The surface covered by this antibody Fv lay on a YlxR domain-containing protein from Cyanophyceae. It ran from a short, hydrophobic strand, across a cluster of loop cysteines, to a helical region rich in lysine and arginine. All structures and binding effects described here are computed predictions, and none was measured in an experiment.

Target sequence: MTKKNYRRCVSCGLIAPKNHFCRVVRNFPDHKITLDQGMGRSAYICPNSECIAIAKKKKRLGRALRTMVSAEIYEELKTRC

Starting Fv: VH: EVQLVQSGAEVKKPGESLKISCKGSGYNFAKSSMGWVRQMPGKGLEWMGIIYLYVSIIRYSPSFQGQVTISADKSITTAYLQWSSLKASDTAMYYCARGPIYKYPGAVDLWGQGTLVTVSS VL: DIVMTQTPLSSPVTLGQPASISCRSSQSLVDEFGDTKLSWLQQRPGQPPRLLIYEASNRASGVPDRFSGSGAGTDFTLKISRVEAEDVGVYYCMQSLQPSITFGGGTKVEIK

Computed backbone of the complex, before any changes:
């Protein structure tokens, strides 16, 4: 139960219950990227400007989702800080 | 100007309580994390645990789980390490360290000056 | 826990000569993104530790270029190309792949 609800931040590596993170979703079937809502492959990141900056620099969201993640998504994430 | 300043040296007896502090300044304390490291006299470094201030989550190294309490007060940008009942084996230098941070991913880049804790009967 | 083993325990060197410090981990330090979670720290006598190298080979800001890190997987090396008097101290490797951070036992560099 607890392991099923835990996720890792792609930037700082913190392992915690998934509600501590912003969820970035590559939606099935159109592969559109949305935050916190949607159905598809997901990556998790702390709502923290430092974690978002490292994810952008190292392209961690794109690598985790196996798709391009636009600059607009990173800007939207910053609003959650 | 970015610095971690720790509370002064302590001389204590076994069984006494203690809370030492680490004040961060010159950066956004609440958006960072703070680790604690023990160095016993003449020995190497041991990770004790970390507080992730941006999510208020604390993680202890297994050896220190239940042995110390890590906490923080964001309003005065200060992290704490405390013992409820000191032992002679707690005699050591204690450092606070900022990290991990994105500039140096996975690293601890800023260190306090250390607080020497001496516990003797 | 990931065990970090450093050799040698002590490295006496002549001023201006190179020094080389080895660190071996009990398992690979490469994360799921291909980044190596190995850092090197310097502790001068009576001082707190200082970050030298992160991600195995990248120098932190203000670290002289005579310090270099190399290695991958489980085998890592810190080199000082020309040892200076200010380089005396104890050097530690550190892994941050797992939340339970661990350090090597340290290598003392001293001038002979």
């Amino acid at each position: 139960m607890t392991k099923k609800n835990y996720r890792r931040c792609v930037s700082c590596g913190l392992i915690a219950p998934k509600n501590h993170f912003c969820r970035v979703v590559r939606n099935f079937p159109d592969h559109k990227i949305t935050l916190d809502q949607g159905m598809g492959r997901s990556a998790y990141i702390c709502p923290n400007s430092e974690c978002i900056a490292i994810a952008k620099k190292k392209k961690r969201l794109g690598r985790a989702l196996r798709t391009m993640v636009s600059a607009e998504i990173y800007e939207e994430l910053k609003t959650r800080c | 100007e970015v610095q971690l300043v720790q509370s002064g040296a302590e001389v204590k007896k076994p069984g006494e309580s203690l809370k030492i502090s680490c004040k961060g300044s010159g950066y956004n304390f609440a958006k960072s994390s703070m680790g604690w490291v023990r160095q016993m006299p003449g020995k190497g470094l041991e990770w004790m645990g970390i507080i992730y201030l941006y999510v208020s989550i604390i993680r202890y190294s297994p050896s220190f789980q239940g042995q110390v309490t890590i906490s923080a007060d964001k309003s005065i940008t200060t992290a704490y390490l405390q013992w409820s009942s000191l032992k002679a084996s707690d005699t050591a230098m204690y450092y606070c360290a900022r990290g991990p941070i994105y500039k140096y991913p996975g690293a601890v880049d800023l260190w306090g000056q250390g607080t020497l804790v001496t516990v003797s009967s | 826990d990931i065990v970090m083993t450093q050799t040698p325990l002590s490295s006496p060197v002549t001023l201006g000569q190179p020094a080389s410090i080895s660190c071996r981990s009990s398992q690979s330090l490469v994360d799921e993104f291909g980044d190596t979670k190995l850092s090197w720290l310097q502790q001068r006598p009576g001082q707190p530790p200082r970050l030298l190298i992160y991600e195995a080979s990248n120098r932190a800001s203000g670290v002289p270029d005579r310090f270099s890190g190399s290695g991958a997987g489980t085998d890592f090396t810190l080199k000082i190309s020309r040892v200076e008097a200010e380089d005396v101290g104890v050097y530690y490797c550190m892994q941050s792949l797992q939340p339970s951070i661990t350090f090597g036992g340290g290598t003392k560099v001293e001038i002979k």

Numbering is sequential along each chain rather than by an antibody scheme. Binder residues are marked VH or VL, and unmarked residues belong to the target. At the start, VH covered the side with C12, L14, N48 and I54, while VL faced the basic side around K58, R60 and R63. Each variant carried one swap and was compared with the template, meaning the best design up to that point.

The first variant changed Y to K at VH position 102, in CDR-H3, and scored far below the template. The tyrosine had rested against E50. Lysine might seem a natural partner for that glutamate, but the variant could not be placed reliably on the target. The broad aromatic ring may have mattered more than a complementary charge, though there were no new contacts to check this against.

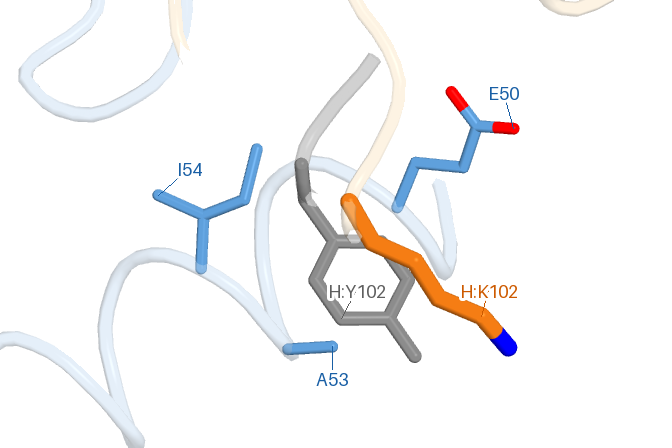
Y to K at VH position 102 near E50, A53 and I54, with the old side chain in gray, the new one in orange and target residues in blue. Throughout, dashed lines are the polar contacts of just the one model drawn; the text counts only contacts that most of the models share.

Swapping Y to V at VH position 52, in CDR-H2, was predicted to be deleterious. Valine still touched L14, as tyrosine had, but the surrounding contacts shifted. VH V55 gained L14 and H20, and VH Y54 traded C51 for P47, while VH I57 left L14 and VH K31 lost its backbone hydrogen bond to N48. The larger ring probably helped hold its neighbors in place.

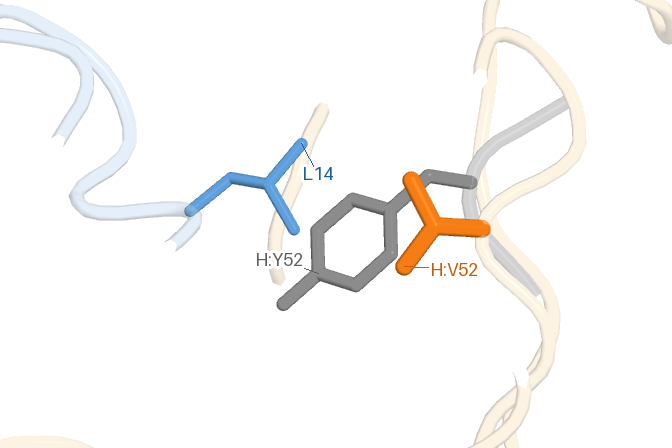
Y to V at VH position 52, beside the target's L14.

In CDR-L1, F to W at VL position 33 was predicted to be neutral. Tryptophan kept the packing against V10, R60 and R63 and the backbone hydrogen bond to R63, and it also reached A64. Elsewhere VH V55 met H20, but the VL D31 salt bridge to R60, the VH K31 bond to N48 and the VH Y54 contact with C51 dropped out. Gains and losses may have canceled, and the template stayed as it was.

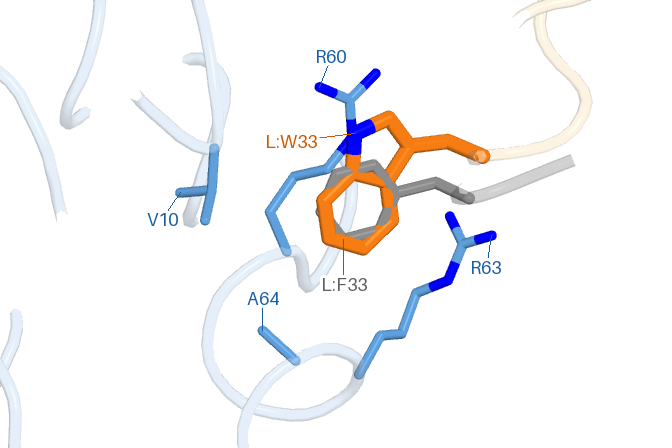
F to W at VL position 33, with V10, R60, R63 and A64.

Predicted affinity fell sharply with E to Y at VL position 55, in CDR-L2. The glutamate had formed a salt bridge with K58, and with tyrosine no dependable binding arrangement emerged. A bulky, uncharged ring cannot replace that charge pairing, which is a likely reason for the loss.

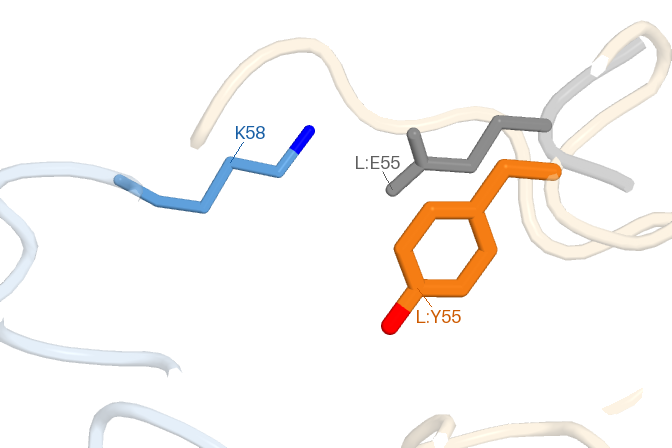
E to Y at VL position 55, next to K58.

A variant with Y to W at VH position 54, in CDR-H2, scored above the template. Tyrosine had lain against C12, C46, N48 and C51, and tryptophan covered the same patch apart from C51. With no new partner, the contacts alone did not explain the gain, although the larger indole may have fitted the fairly nonpolar cysteine cluster better. This variant became the template.

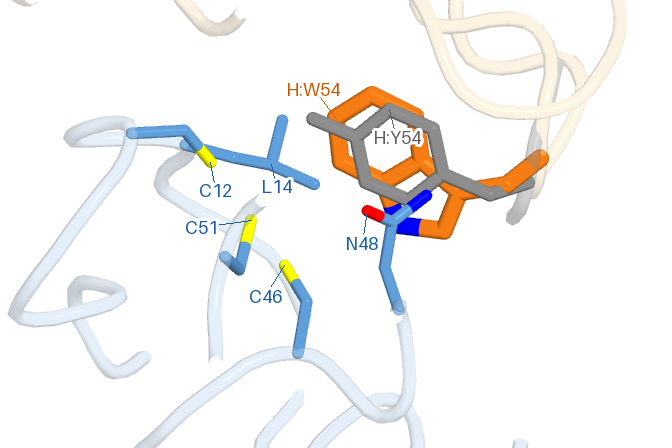
Y to W at VH position 54, among C12, L14, C46, N48 and C51.

Changing S to I at VH position 33, in CDR-H1, was predicted to be beneficial. Serine had made no lasting contact, and isoleucine only grazed C12. Around it, VH Y52 gained contact with C12 as VH I101 lost it, and VH Y102 exchanged its packing on E50 for a backbone hydrogen bond to that residue and contact with A53. Isoleucine may therefore have acted indirectly, by filling space between the binder's loops. The swap was carried forward alongside VH W54.

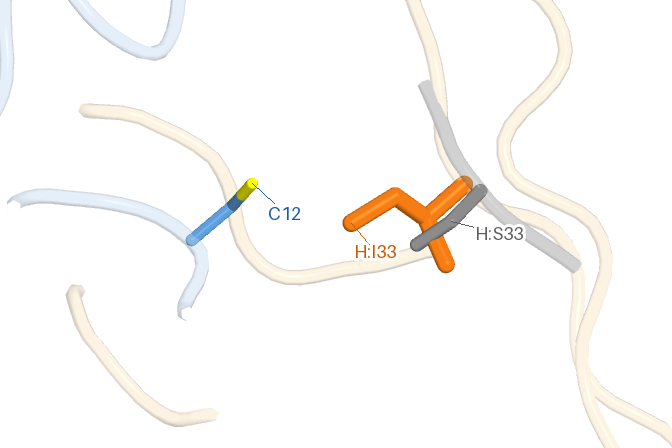
S to I at VH position 33, near C12.

V to S at VH position 55, in CDR-H2, was expected to hurt. In this template the valine leaned on H20, whereas serine lost that contact and merely brushed L14. A small polar side chain probably offered too little surface to cover the histidine.

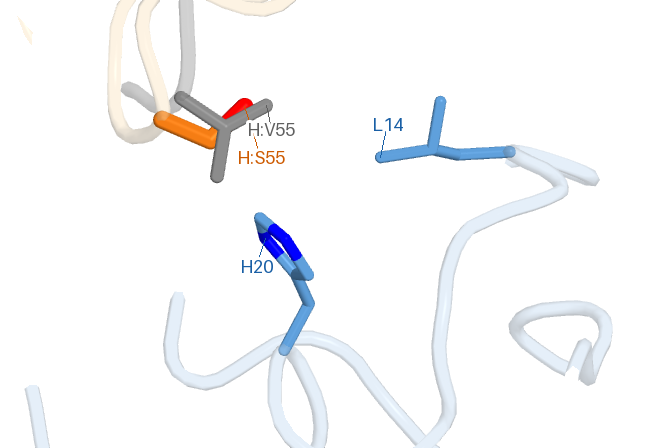
V to S at VH position 55, with L14 and H20.

At the same site, V to Y at VH position 55 scored about level with the template. Tyrosine preserved the packing against H20 and added a hydrogen bond to its backbone. The extra bond brought no clear benefit, perhaps because polar groups must give up water before pairing with each other. Valine was retained.

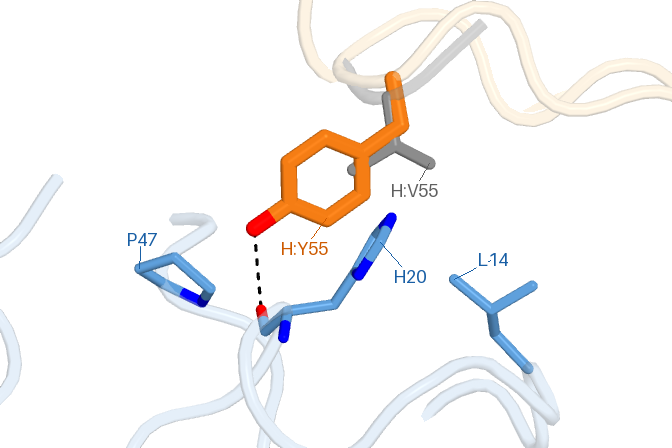
V to Y at VH position 55, with L14, H20 and P47.

With V to K at VH position 55, predicted affinity fell. Lysine gave up the H20 contact and made only a glancing approach to N19, and the Fv sat differently on the target. Taken with serine and tyrosine, this suggested that the position needed a side chain able to lie against H20, with some freedom in size.

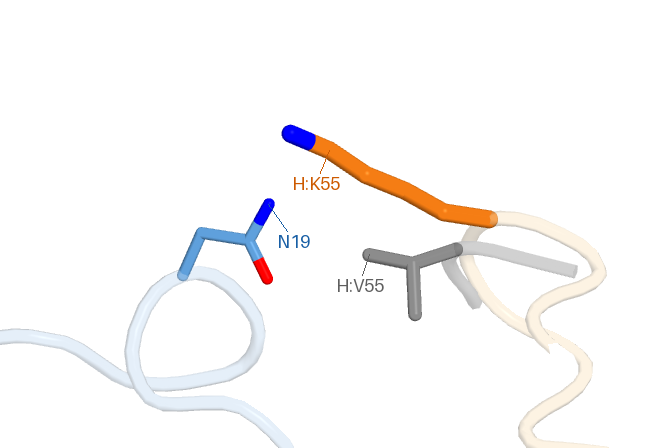
V to K at VH position 55 near N19, with the old binder overlaid on the new pose.

The swap of W to T at VH position 54 was predicted to be very damaging. In this template, tryptophan spanned C12, C46, N48 and C51. Threonine touched P47 and N48 and hydrogen-bonded to N48, but it no longer reached the cysteines, and the VH K31 backbone bond to N48 disappeared. The new polar contact apparently could not make up for the missing ring.

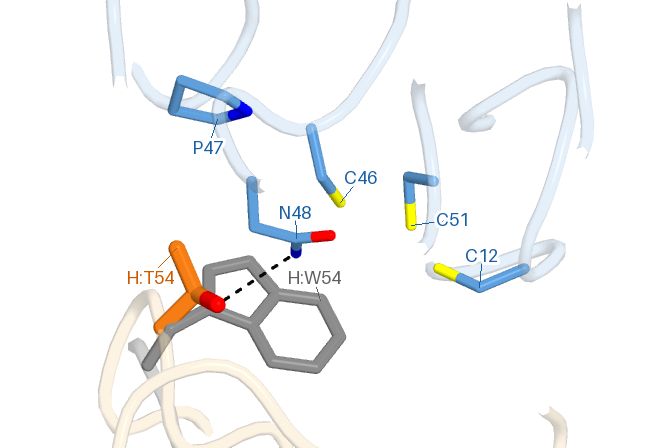
W to T at VH position 54, with C12, C46, P47, N48 and C51.

Shortening E to D at VL position 55 was predicted to be tolerated, with no real change. Aspartate kept the salt bridge to K58. Elsewhere, VH I101 met C12 and VH P105 met I54, while VH Y102 lost a backbone hydrogen bond to K57. Set beside the tyrosine variant at this VL site, the result implied that negative charge counted for more than exact length. The template kept its glutamate.

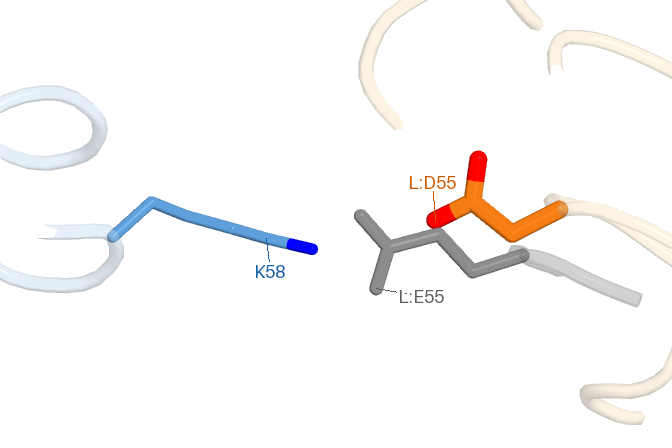
E to D at VL position 55, next to K58.

F to H at VL position 33 scored below the template. Phenylalanine had nestled against V10, R60, R63 and A64. Histidine retained the backbone bond to R63 and formed a hydrogen bond to the backbone of V10, but its packing shrank to R60 alone. The smaller, more polar ring was probably a poorer match for a surface made of nonpolar side chains and arginine stems.

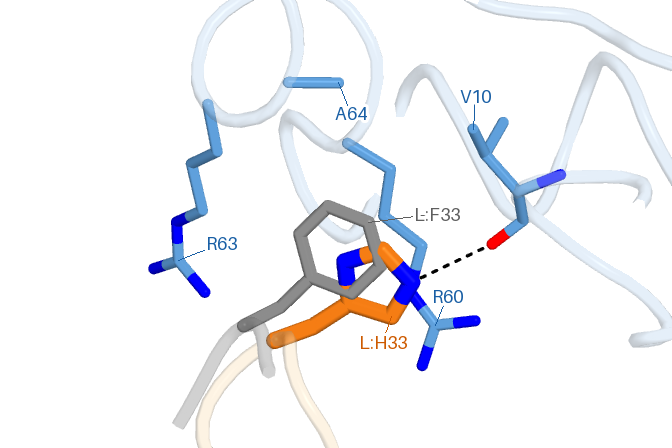
F to H at VL position 33, with V10, R60, R63 and A64.

Predicted affinity fell steeply for W to G at VH position 54. Glycine has no side chain, and nothing persistent replaced the contacts with C12, C46, N48 and C51. The VH K31 backbone bond to N48 was lost as well. As with threonine, the likely cause was leaving the cysteine patch without an aromatic cover.

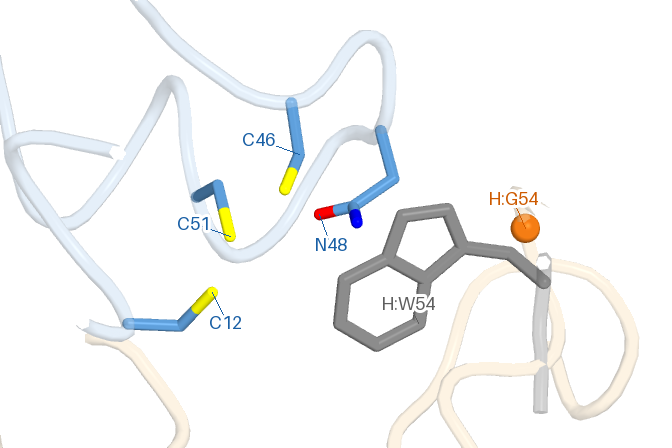
W to G at VH position 54, with C12, C46, N48 and C51.

F to Y at VL position 33 was expected neither to help nor to hurt. Tyrosine reproduced the contacts with V10, R60, R63 and A64, including the backbone bond to R63. Its hydroxyl seemed to add little, and any of the large aromatic rings appeared adequate here. Phenylalanine stayed in the template.

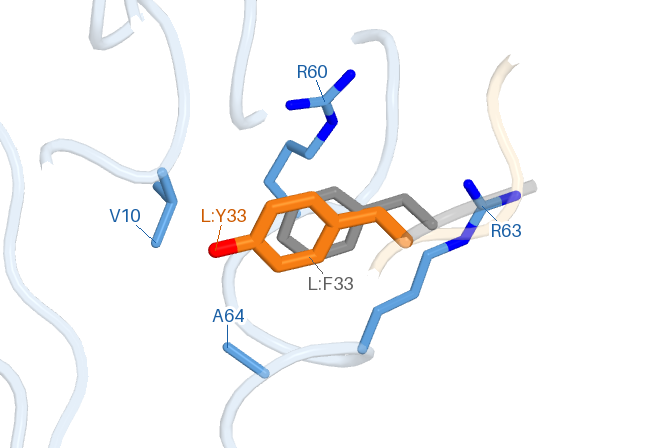
F to Y at VL position 33, with V10, R60, R63 and A64.

In CDR-H3, P to S at VH position 100 was predicted to be advantageous. Neither residue held a stable contact with the target, but the adjacent positions changed: VH I101 gained C12 and C51, and VH Y102 regained its packing against E50. In exchange, VH Y52 left C12 and VH Y102 lost its backbone bond to K57. Proline restricts the backbone, so removing it may have let the loop settle more closely. The variant became the template, now carrying VH I33, VH W54 and VH S100.

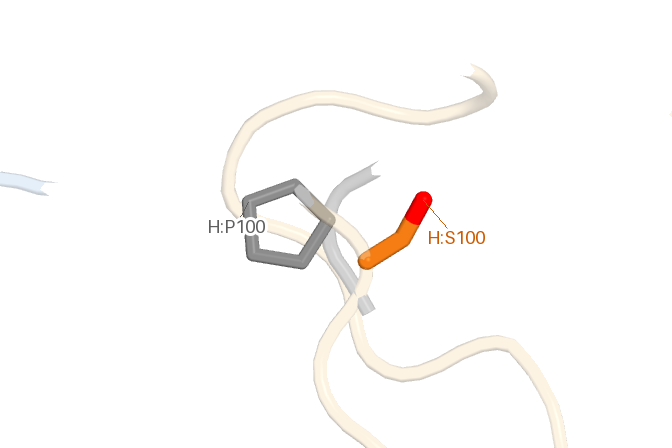
P to S at VH position 100, with no target residue close enough to be drawn.

Further along that loop, P to I at VH position 105 was predicted to be deleterious. Both side chains sat against I54, so the contacts offered no explanation. This proline may have supported a useful loop shape, which would mean that each proline in a loop has to be judged separately.

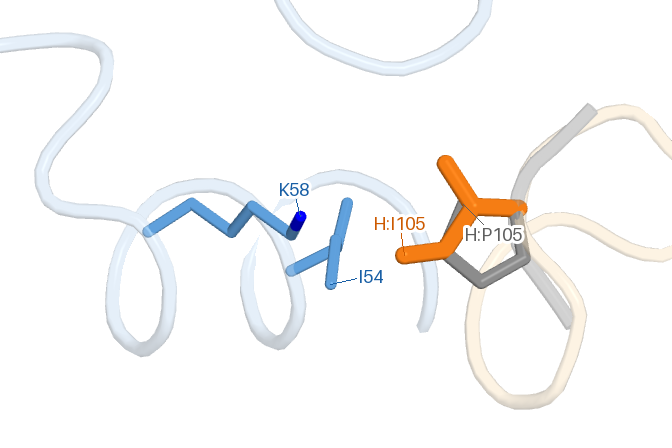
P to I at VH position 105, near I54 and K58.

W to T at VH position 54 came up again, this time with VH S100 present, and scored below the template. Threonine once more replaced packing on C12, C46 and N48 with packing on P47 and N48 and a hydrogen bond to N48. VH Y52 picked up C12, which may partly explain why the drop was less severe than before. Tryptophan remained the preferred residue in both backgrounds.

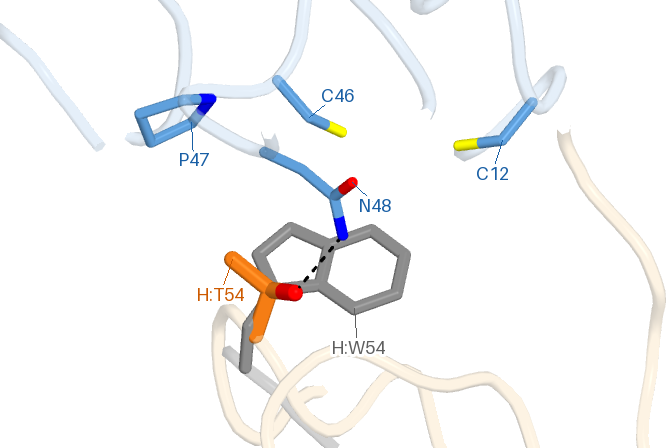
W to T at VH position 54, with C12, C46, P47 and N48.

I to W at VH position 101, in CDR-H3, was expected to hurt badly. Isoleucine had fitted against C12, E50 and C51, whereas tryptophan touched only C12. VH Y102 recovered its backbone bond to K57 but lost its packing on E50, and VH P105 came away from I54. The indole was probably too bulky for this spot and displaced the loop, even though the same side chain had suited VH position 54 on the same cysteine patch.

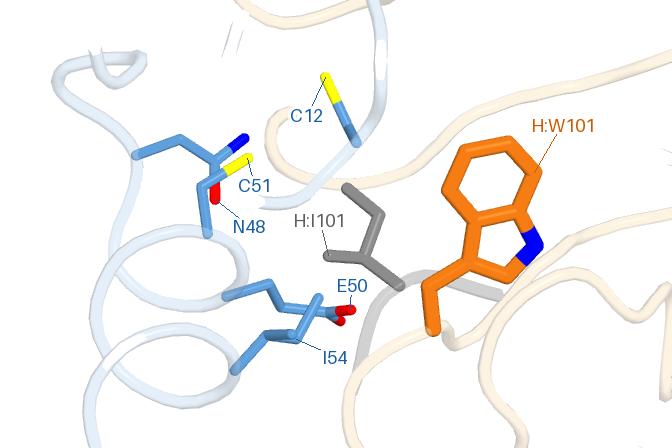
I to W at VH position 101, with C12, N48, E50, C51 and I54.

The best design overall combined three VH swaps, S to I at position 33, Y to W at position 54 and P to S at position 100, with VL unchanged. It scored far above the starting Fv, and its interface was predicted with confidence.

Its sequence: VH: EVQLVQSGAEVKKPGESLKISCKGSGYNFAKSIMGWVRQMPGKGLEWMGIIYLWVSIIRYSPSFQGQVTISADKSITTAYLQWSSLKASDTAMYYCARGSIYKYPGAVDLWGQGTLVTVSS VL: DIVMTQTPLSSPVTLGQPASISCRSSQSLVDEFGDTKLSWLQQRPGQPPRLLIYEASNRASGVPDRFSGSGAGTDFTLKISRVEAEDVGVYYCMQSLQPSITFGGGTKVEIK

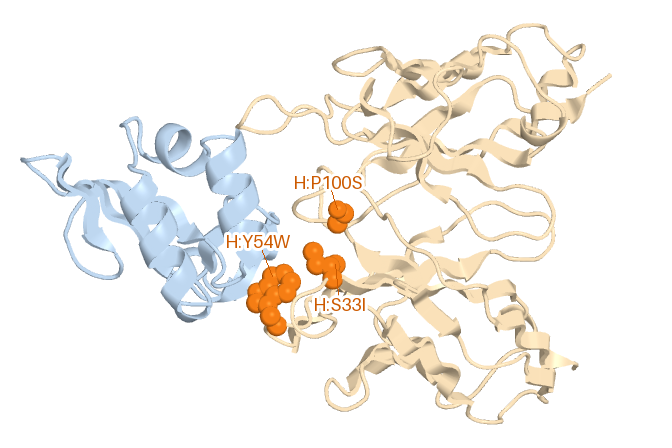
The whole final complex, with the target in pale blue, the binder in pale orange and the side chains that differ from the start as orange spheres.

Over the cysteine patch, the predictions favored a large aromatic at VH position 54, with tryptophan the best of those tried, together with a compact hydrophobic residue such as isoleucine at VH position 101. VH Y102 and VH P105 covered the neighboring helix around E50 and I54. Isoleucine at VH position 33 and serine at VH position 100 were preferred despite little or no direct contact, probably for their effect on loop shape. Around L14 and H20, the predictions favored VH Y52 and either valine or tyrosine at VH position 55. VH I57 also packed there and VH R59 bonded to the backbone of I15, though neither was varied.

On the basic side, the predictions favored an acid, E or D, at VL position 55 to pair with K58, and F, Y or W at VL position 33 to lie across V10, R60 and R63. VL D31 and VL D35 supplied further salt bridges, while VL K37 remained close to the like charge of R60, and all of these went untested.

The changes to avoid, as predicted, were small residues at VH positions 52 and 54, serine or lysine at VH position 55, tryptophan at VH position 101, lysine at VH position 102, isoleucine at VH position 105, histidine at VL position 33 and tyrosine in place of the acid at VL position 55. At both VH position 54 and VL position 33, the predictions preferred a well-seated aromatic ring to a smaller side chain with a new hydrogen bond.